Biochemist: What surface does this nanobody cover, and what are the starting sequences?

Structural biologist: It covers a patch made largely of β-strands on a bacterial putative collagen-binding domain-containing protein.

The target is: MERGFDRDTLDYPGARSLAFMAKFLRAIDWWRLEPHPELVHGNSSRFCAAVPGRQYVVYLRWGGTAWLDLRPSLAEQTFEFRWIDLVNGKVRRTGEVQGGAIRQFGPPEDYPGVTQHRDWILHVVRQ

The starting nanobody is: QVQLQESGGGLVQAGGSLRLSCAASGRTDSIEKMGWYRQAPGKERELVATILNDTYTTYADSVRGRFTIARDNAKNTVYLQMNSLNPEDTAVYYCNAKSPITASGIRDSYWGQGTQVTVSS

Computed backbone of the complex, before any changes:
Amino acid sequence: MERGFDRDTLDYPGARSLAFMAKFLRAIDWWRLEPHPELVHGNSSRFCAAVPGRQYVVYLRWGGTAWLDLRPSLAEQTFEFRWIDLVNGKVRRTGEVQGGAIRQFGPPEDYPGVTQHRDWILHVVRQ
Amino acid sequence: QVQLQESGGGLVQAGGSLRLSCAASGRTDSIEKMGWYRQAPGKERELVATILNDTYTTYADSVRGRFTIARDNAKNTVYLQMNSLNPEDTAVYYCNAKSPITASGIRDSYWGQGTQVTVSS
Repeated sequence: MERGFDRDTLDYPGARSLAFMAKFLRAIDWWRLEPHPELVHGNSSRFCAAVPGRQYVVYLRWGGTAWLDLRPSLAEQTFEFRWIDLVNGKVRRTGEVQGGAIRQFGPPEDYPGVTQHRDWILHVVRQ
Repeated sequence: QVQLQESGGGLVQAGGSLRLSCAASGRTDSIEKMGWYRQAPGKERELVATILNDTYTTYADSVRGRFTIARDNAKNTVYLQMNSLNPEDTAVYYCNAKSPITASGIRDSYWGQGTQVTVSS
């Protein structure tokens, strides 16, 4: 069901990550988001789709740390965040973050270097 | 790093009582605040009660005087005593735990899988 259009030779980890990404995006009404790569700092992955001040989707190839700009009119807003593991589609880590600054996120894993090369979504939503 | 398991839900008649428990495991020494939230079908999740450390409690207006939150001295379990239940209390109840907010403005938040409470008239 979730991957009913192309299953040829794409049933390897990369293809599954795309399927989980598509499923995630459909659940959050992706059409409202606009590209905002300028909001992500400190990571070579520059993918950020957002409604600034309300919702952010950051794709991080291989995880790591990213700085997300939650300024300016958001100083007193609290956002929920979650890290979504694109290998299995599961939420790995959740929390809260205050707006009003450039905030550091990650890494999404508790142990470095053991589970290499996983792609991640950082999802940040105003409460 | 913190896992929460709720228990104690079930079916109860109006006017009755129920006690929910939430057992925390993992890095429980990093938990600052625990609480209970609930979500009824078709409604948004709402706060029910919180306890900061083991002393400062808060309650939603709709449950004040009927519900009591308490935390075990071992600090691994939080309880919600629910008295004088009515059908409007029917919901899935979720346990929540939060670490302290760091100087960087961020904290971890953990959720249980929920326990169903159904109050029949």

Numbering runs sequentially along each chain, without an antibody scheme. The binder's CDR3 lies along the target strand from Arg93 to Gln98, pairing backbone to backbone, and also reaches the target's Phe81, Arg103 and Phe105. Binder Lys98 and framework Arg45 form salt bridges with target Glu96 and Glu80, respectively. All structures here, and all verdicts on whether binding rises, falls or holds, are computed rather than measured.

Biochemist: What happens with Ser104→Asp and Ile106→Leu in CDR3?

Structural biologist: This variant is predicted to bind more weakly, so the starting sequence remains the working design. Ser104 had a backbone hydrogen bond to target Arg103, and Ile106 sat against target Phe81, Val97 and Phe105. The variant has no reliable placement, and neither substitution can be singled out.

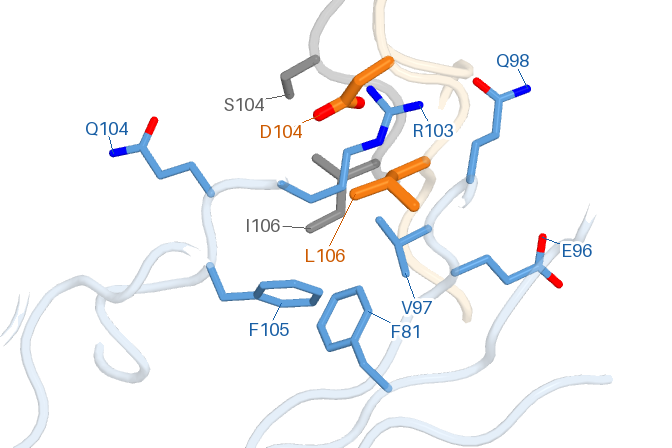
Ser104→Asp and Ile106→Leu on the earlier pose near target Phe81, Val97, Arg103 and Phe105, with old side chains gray, new ones orange and target residues blue. The close-ups each come from a single predicted structure, whose polar contacts are dashed; the text follows the consensus of the predictions, so the two can differ.

Biochemist: And Ser104→Asn alone?

Structural biologist: The modelled interface improves, and Asn104 joins the working design. It keeps the bond to target Arg103, while also resting against target Gln104 and hydrogen-bonding to its backbone. The longer amide side chain probably reaches a partner that serine cannot.

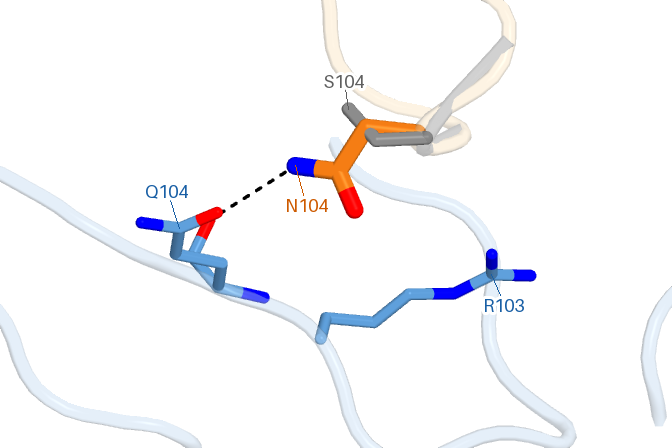
Ser104→Asn with target Arg103 and Gln104.

Biochemist: What about Ile101→Thr, also in CDR3?

Structural biologist: The score is essentially unchanged, so Ile101 stays. Both side chains only graze target Gln98, which may explain why polarity matters little here. Binder Gln1 picks up a hydrogen bond to the backbone of target Arg92, with no evident benefit.

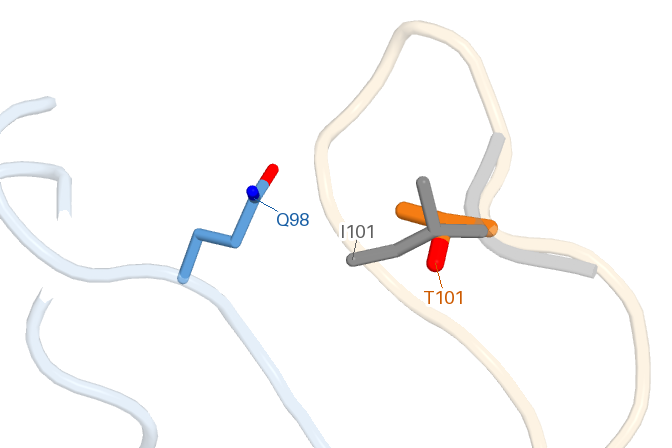
Ile101→Thr beside target Gln98.

Biochemist: How do Arg107→Leu and Asp108→Asn fare?

Structural biologist: They bring a large predicted loss and are dropped. Arg107 paired its backbone with target Glu96, lay against it and formed a salt bridge; Asp108 formed another with target Arg93. Both charges disappear, and no dependable pose emerges, but this pair cannot tell us which matters.

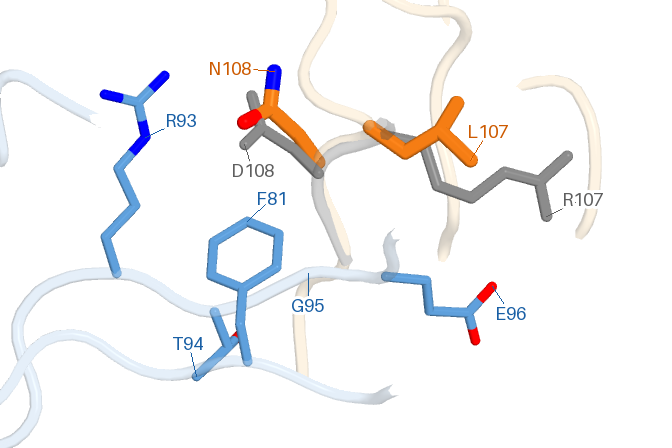
Arg107→Leu and Asp108→Asn on the earlier pose near target Arg93 and Glu96.

Biochemist: Suppose we take Ile101→Phe with Asp108→Ile?

Structural biologist: That variant is superior by the score, and both substitutions carry forward. Phe101 lies against target Glu96 and Gln98, where isoleucine hardly reached. Ile108 trades the salt bridge for packing against target Arg93, whose long side chain offers nonpolar surface. Binder Ser109 loses its packing on target Gly95. Either substitution could drive the gain, but the Arg93 salt bridge appears dispensable.

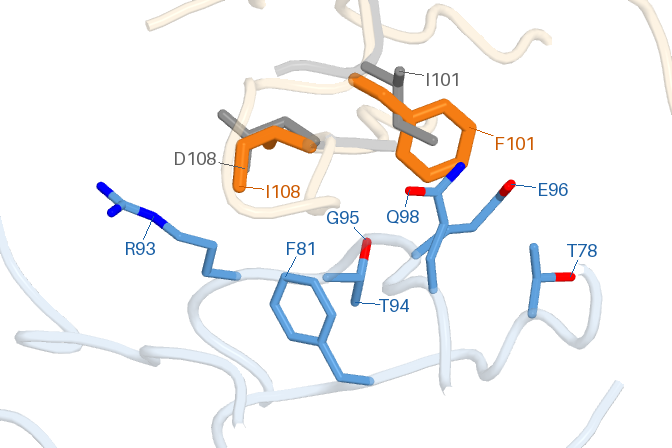
Ile101→Phe and Asp108→Ile with target Arg93, Glu96 and Gln98.

Biochemist: What do Ile106→Leu and Ile108→Thr do?

Structural biologist: The modelled interface deteriorates, so both isoleucines stay. Leu106 still meets target Phe81, Val97 and Phe105, whereas Thr108 leaves target Arg93 and merely brushes Thr94 and Gly95. The lost packing is a plausible cause, though leucine's different shape may also fit less well.

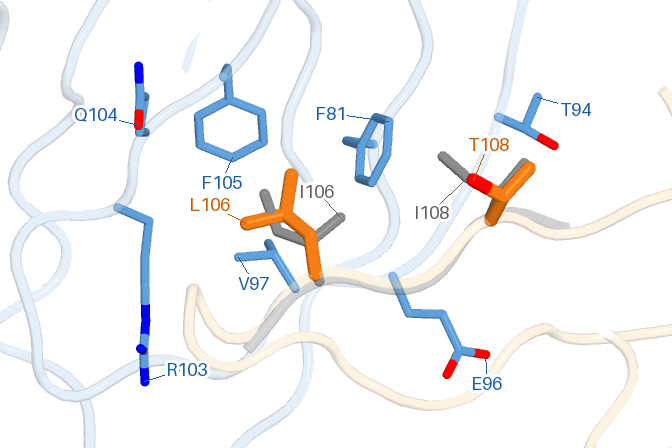
Ile106→Leu and Ile108→Thr with target Phe81, Thr94, Val97 and Phe105.

Biochemist: And Arg107→Leu with Ser109→Gly?

Structural biologist: Binding is predicted to be much weaker, and neither is kept. Arg107 held target Glu96, and Ser109 made backbone hydrogen bonds with target Thr94; the variant cannot be placed with confidence. Leucine removes the charge and glycine may loosen the strand, but their effects are not separated here.

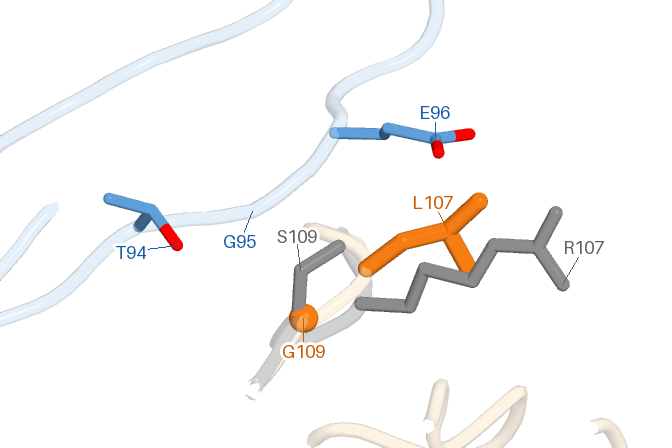
Arg107→Leu and Ser109→Gly on the earlier pose near target Thr94, Gly95 and Glu96.

Biochemist: What does Phe101→Leu give?

Structural biologist: A predicted loss, so Phe101 remains. The ring covered target Glu96 and Gln98, while leucine just skims Gln98, much as isoleucine and threonine did. That suggests the position rewards a broad, far-reaching side chain more than hydrophobicity alone.

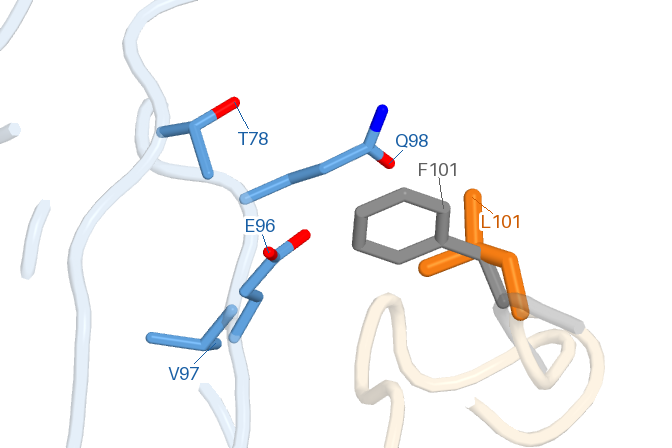
Phe101→Leu with target Glu96, Val97 and Gln98.

Biochemist: How about Asp29→Ser in CDR1 with Ser109→Val?

Structural biologist: This variant is predicted to bind more tightly and becomes the working design. Val109 preserves the backbone bonds to target Thr94 and adds packing on Gly95 and Glu96, while binder Phe101 now touches target Val97 too. Position 29 has no lasting target contact with either residue. Valine suits β-strands and is the likelier contributor, although it is not isolated.

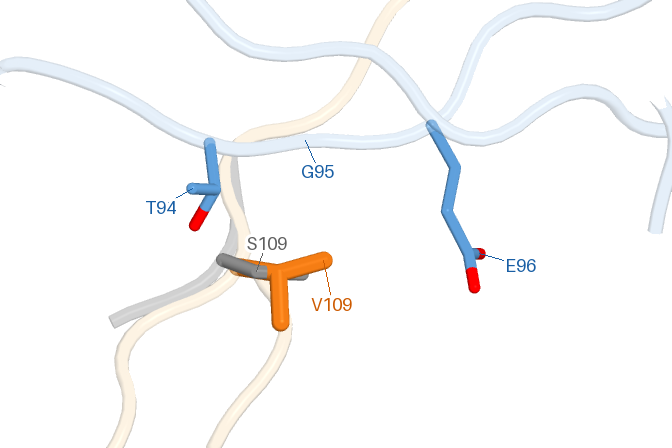
Ser109→Val with target Thr94, Gly95 and Glu96.

Biochemist: What comes of Arg107→Tyr and Val109→Tyr?

Structural biologist: They are far inferior by the score, and the working design stands. Arg107 and Val109 had gripped the target strand from Thr94 to Glu96, and the variant finds no convincing pose. Tyrosine cannot replace the salt bridge at 107, and its bulk might crowd position 109.

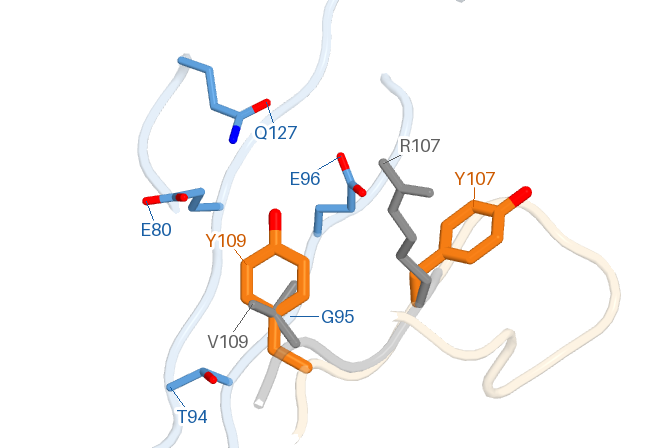
Arg107→Tyr and Val109→Tyr with target Thr94, Gly95 and Glu96.

Biochemist: And Gly105→Lys with Ile106→Gly?

Structural biologist: The modelled interface deteriorates sharply, so both are discarded. Gly105 paired its backbone with target Gln98, and Ile106 covered the hydrophobic cluster of target Phe81, Val97 and Phe105. The new placement is uncertain. Stripping away the isoleucine side chain is probably costly, and lysine may add strain or crowding.

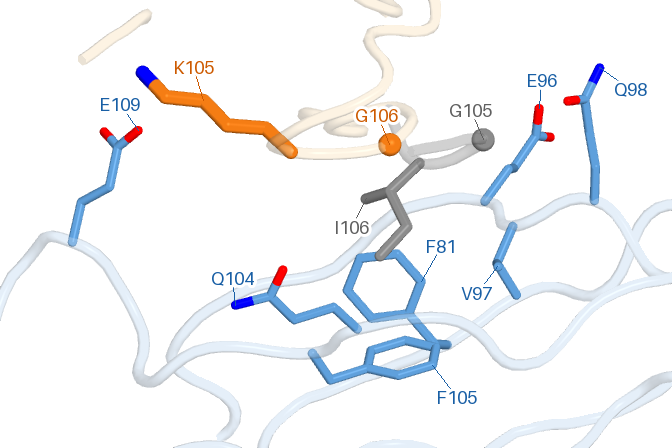
Gly105→Lys and Ile106→Gly on the earlier pose near target Phe81, Val97, Gln98 and Phe105.

Biochemist: What does Arg107→Leu do by itself?

Structural biologist: It causes a large predicted loss, so arginine stays. Its backbone bond, packing and salt bridge with target Glu96 give way to an unreliable pose. Leucine could in principle offer the first two, which points to arginine's charge and reach. This substitution alone could account for both earlier pairs containing it.

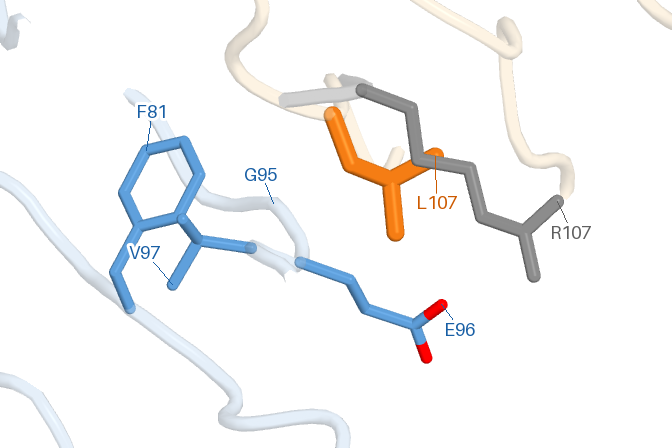
Arg107→Leu on the earlier pose near target Phe81, Glu96 and Val97.

Biochemist: What about Tyr56→Arg in CDR2 and Ser99→Thr in CDR3?

Structural biologist: Together they give a predicted gain and enter the working design. Neither position contacts the target consistently, before or after, so the contacts do not explain this result.

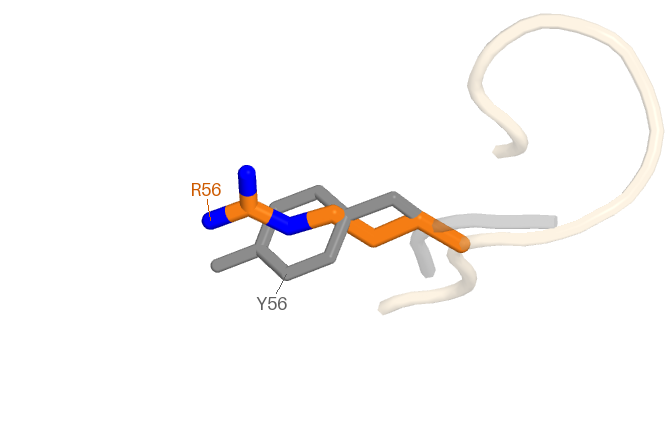
Tyr56→Arg, with no target residue close enough to be drawn.

Biochemist: How does Arg107→Gly fare?

Structural biologist: It is predicted to bind far more weakly and is set aside. Glycine has no side chain to pack or form a salt bridge with target Glu96, and no trustworthy pose results. As with leucine, the missing charge is a likely cause, perhaps compounded by flexibility.

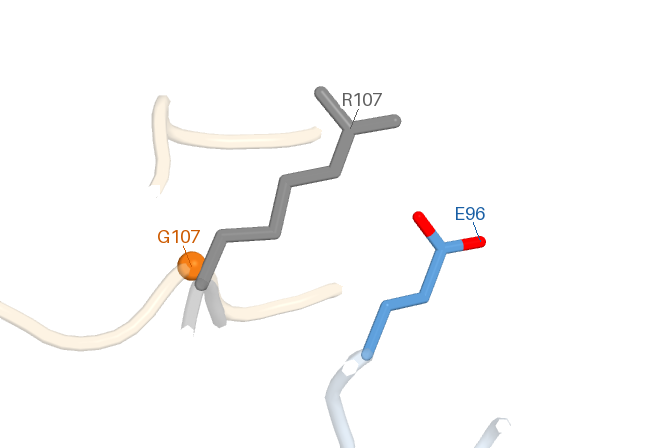
Arg107→Gly on the earlier pose beside target Glu96.

Biochemist: And Asn104→Asp with Gly105→Asn?

Structural biologist: That pair is inferior by the score and is not adopted. Asp104 loses the backbone hydrogen bond to target Arg103 and only glances off it and Gln104. Asn105 keeps the backbone pairing with target Gln98, adds hydrogen bonds to Gln98 and Arg103, and packs against the latter. More contacts need not mean a better fit, though either substitution could be responsible.

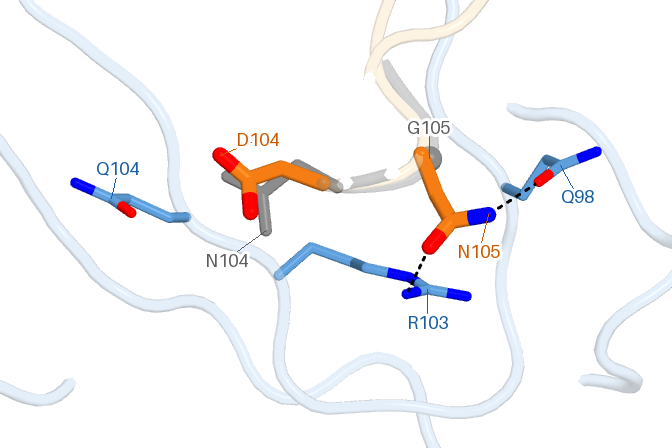
Asn104→Asp and Gly105→Asn with target Gln98, Arg103 and Gln104.

Biochemist: Which design is best overall?

Structural biologist: The one carrying Asp29→Ser, Tyr56→Arg, Ser99→Thr, Ile101→Phe, Ser104→Asn, Asp108→Ile and Ser109→Val. It is far superior to the start by the score, and its interface is predicted with confidence.

Its sequence is: QVQLQESGGGLVQAGGSLRLSCAASGRTSSIEKMGWYRQAPGKERELVATILNDTRTTYADSVRGRFTIARDNAKNTVYLQMNSLNPEDTAVYYCNAKTPFTANGIRIVYWGQGTQVTVSS

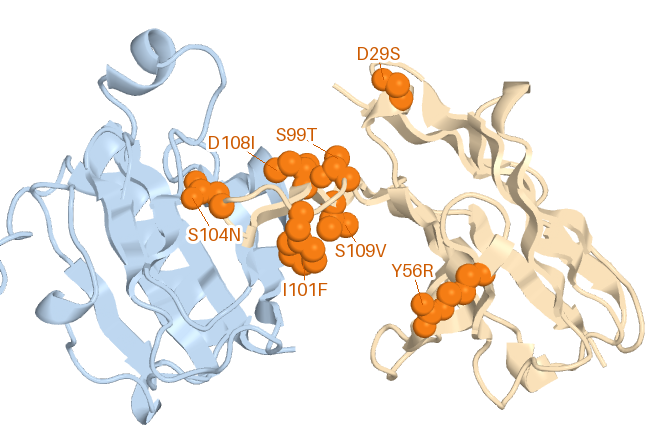
The final complex, with the target pale blue, the binder pale orange and side chains that differ from the start as orange spheres.

Biochemist: So what does this target want from a binder?

Structural biologist: The predictions favor a CDR3 that pairs its backbone with target Thr94, Glu96 and Gln98 through binder positions 109, 107 and 105. Positive charge belongs beside target Glu96, supplied by binder Arg107 and Lys98, though Lys98 is never varied. Binder Ile106 covers target Phe81, Val97 and Phe105, and an aromatic ring at 101 spans target Glu96 to Gln98. A neutral amide at 104 suits target Arg103 and Gln104. Branched hydrophobic side chains at 108 and 109 are also favored, although each arrives with another substitution.

Above all, the predictions argue against replacing Arg107, and they disfavor trading Phe101 for leucine. On the less certain evidence of paired substitutions, they also discourage aspartate at 104, replacing Gly105 or Ile106, threonine at 108, and glycine or tyrosine at 109.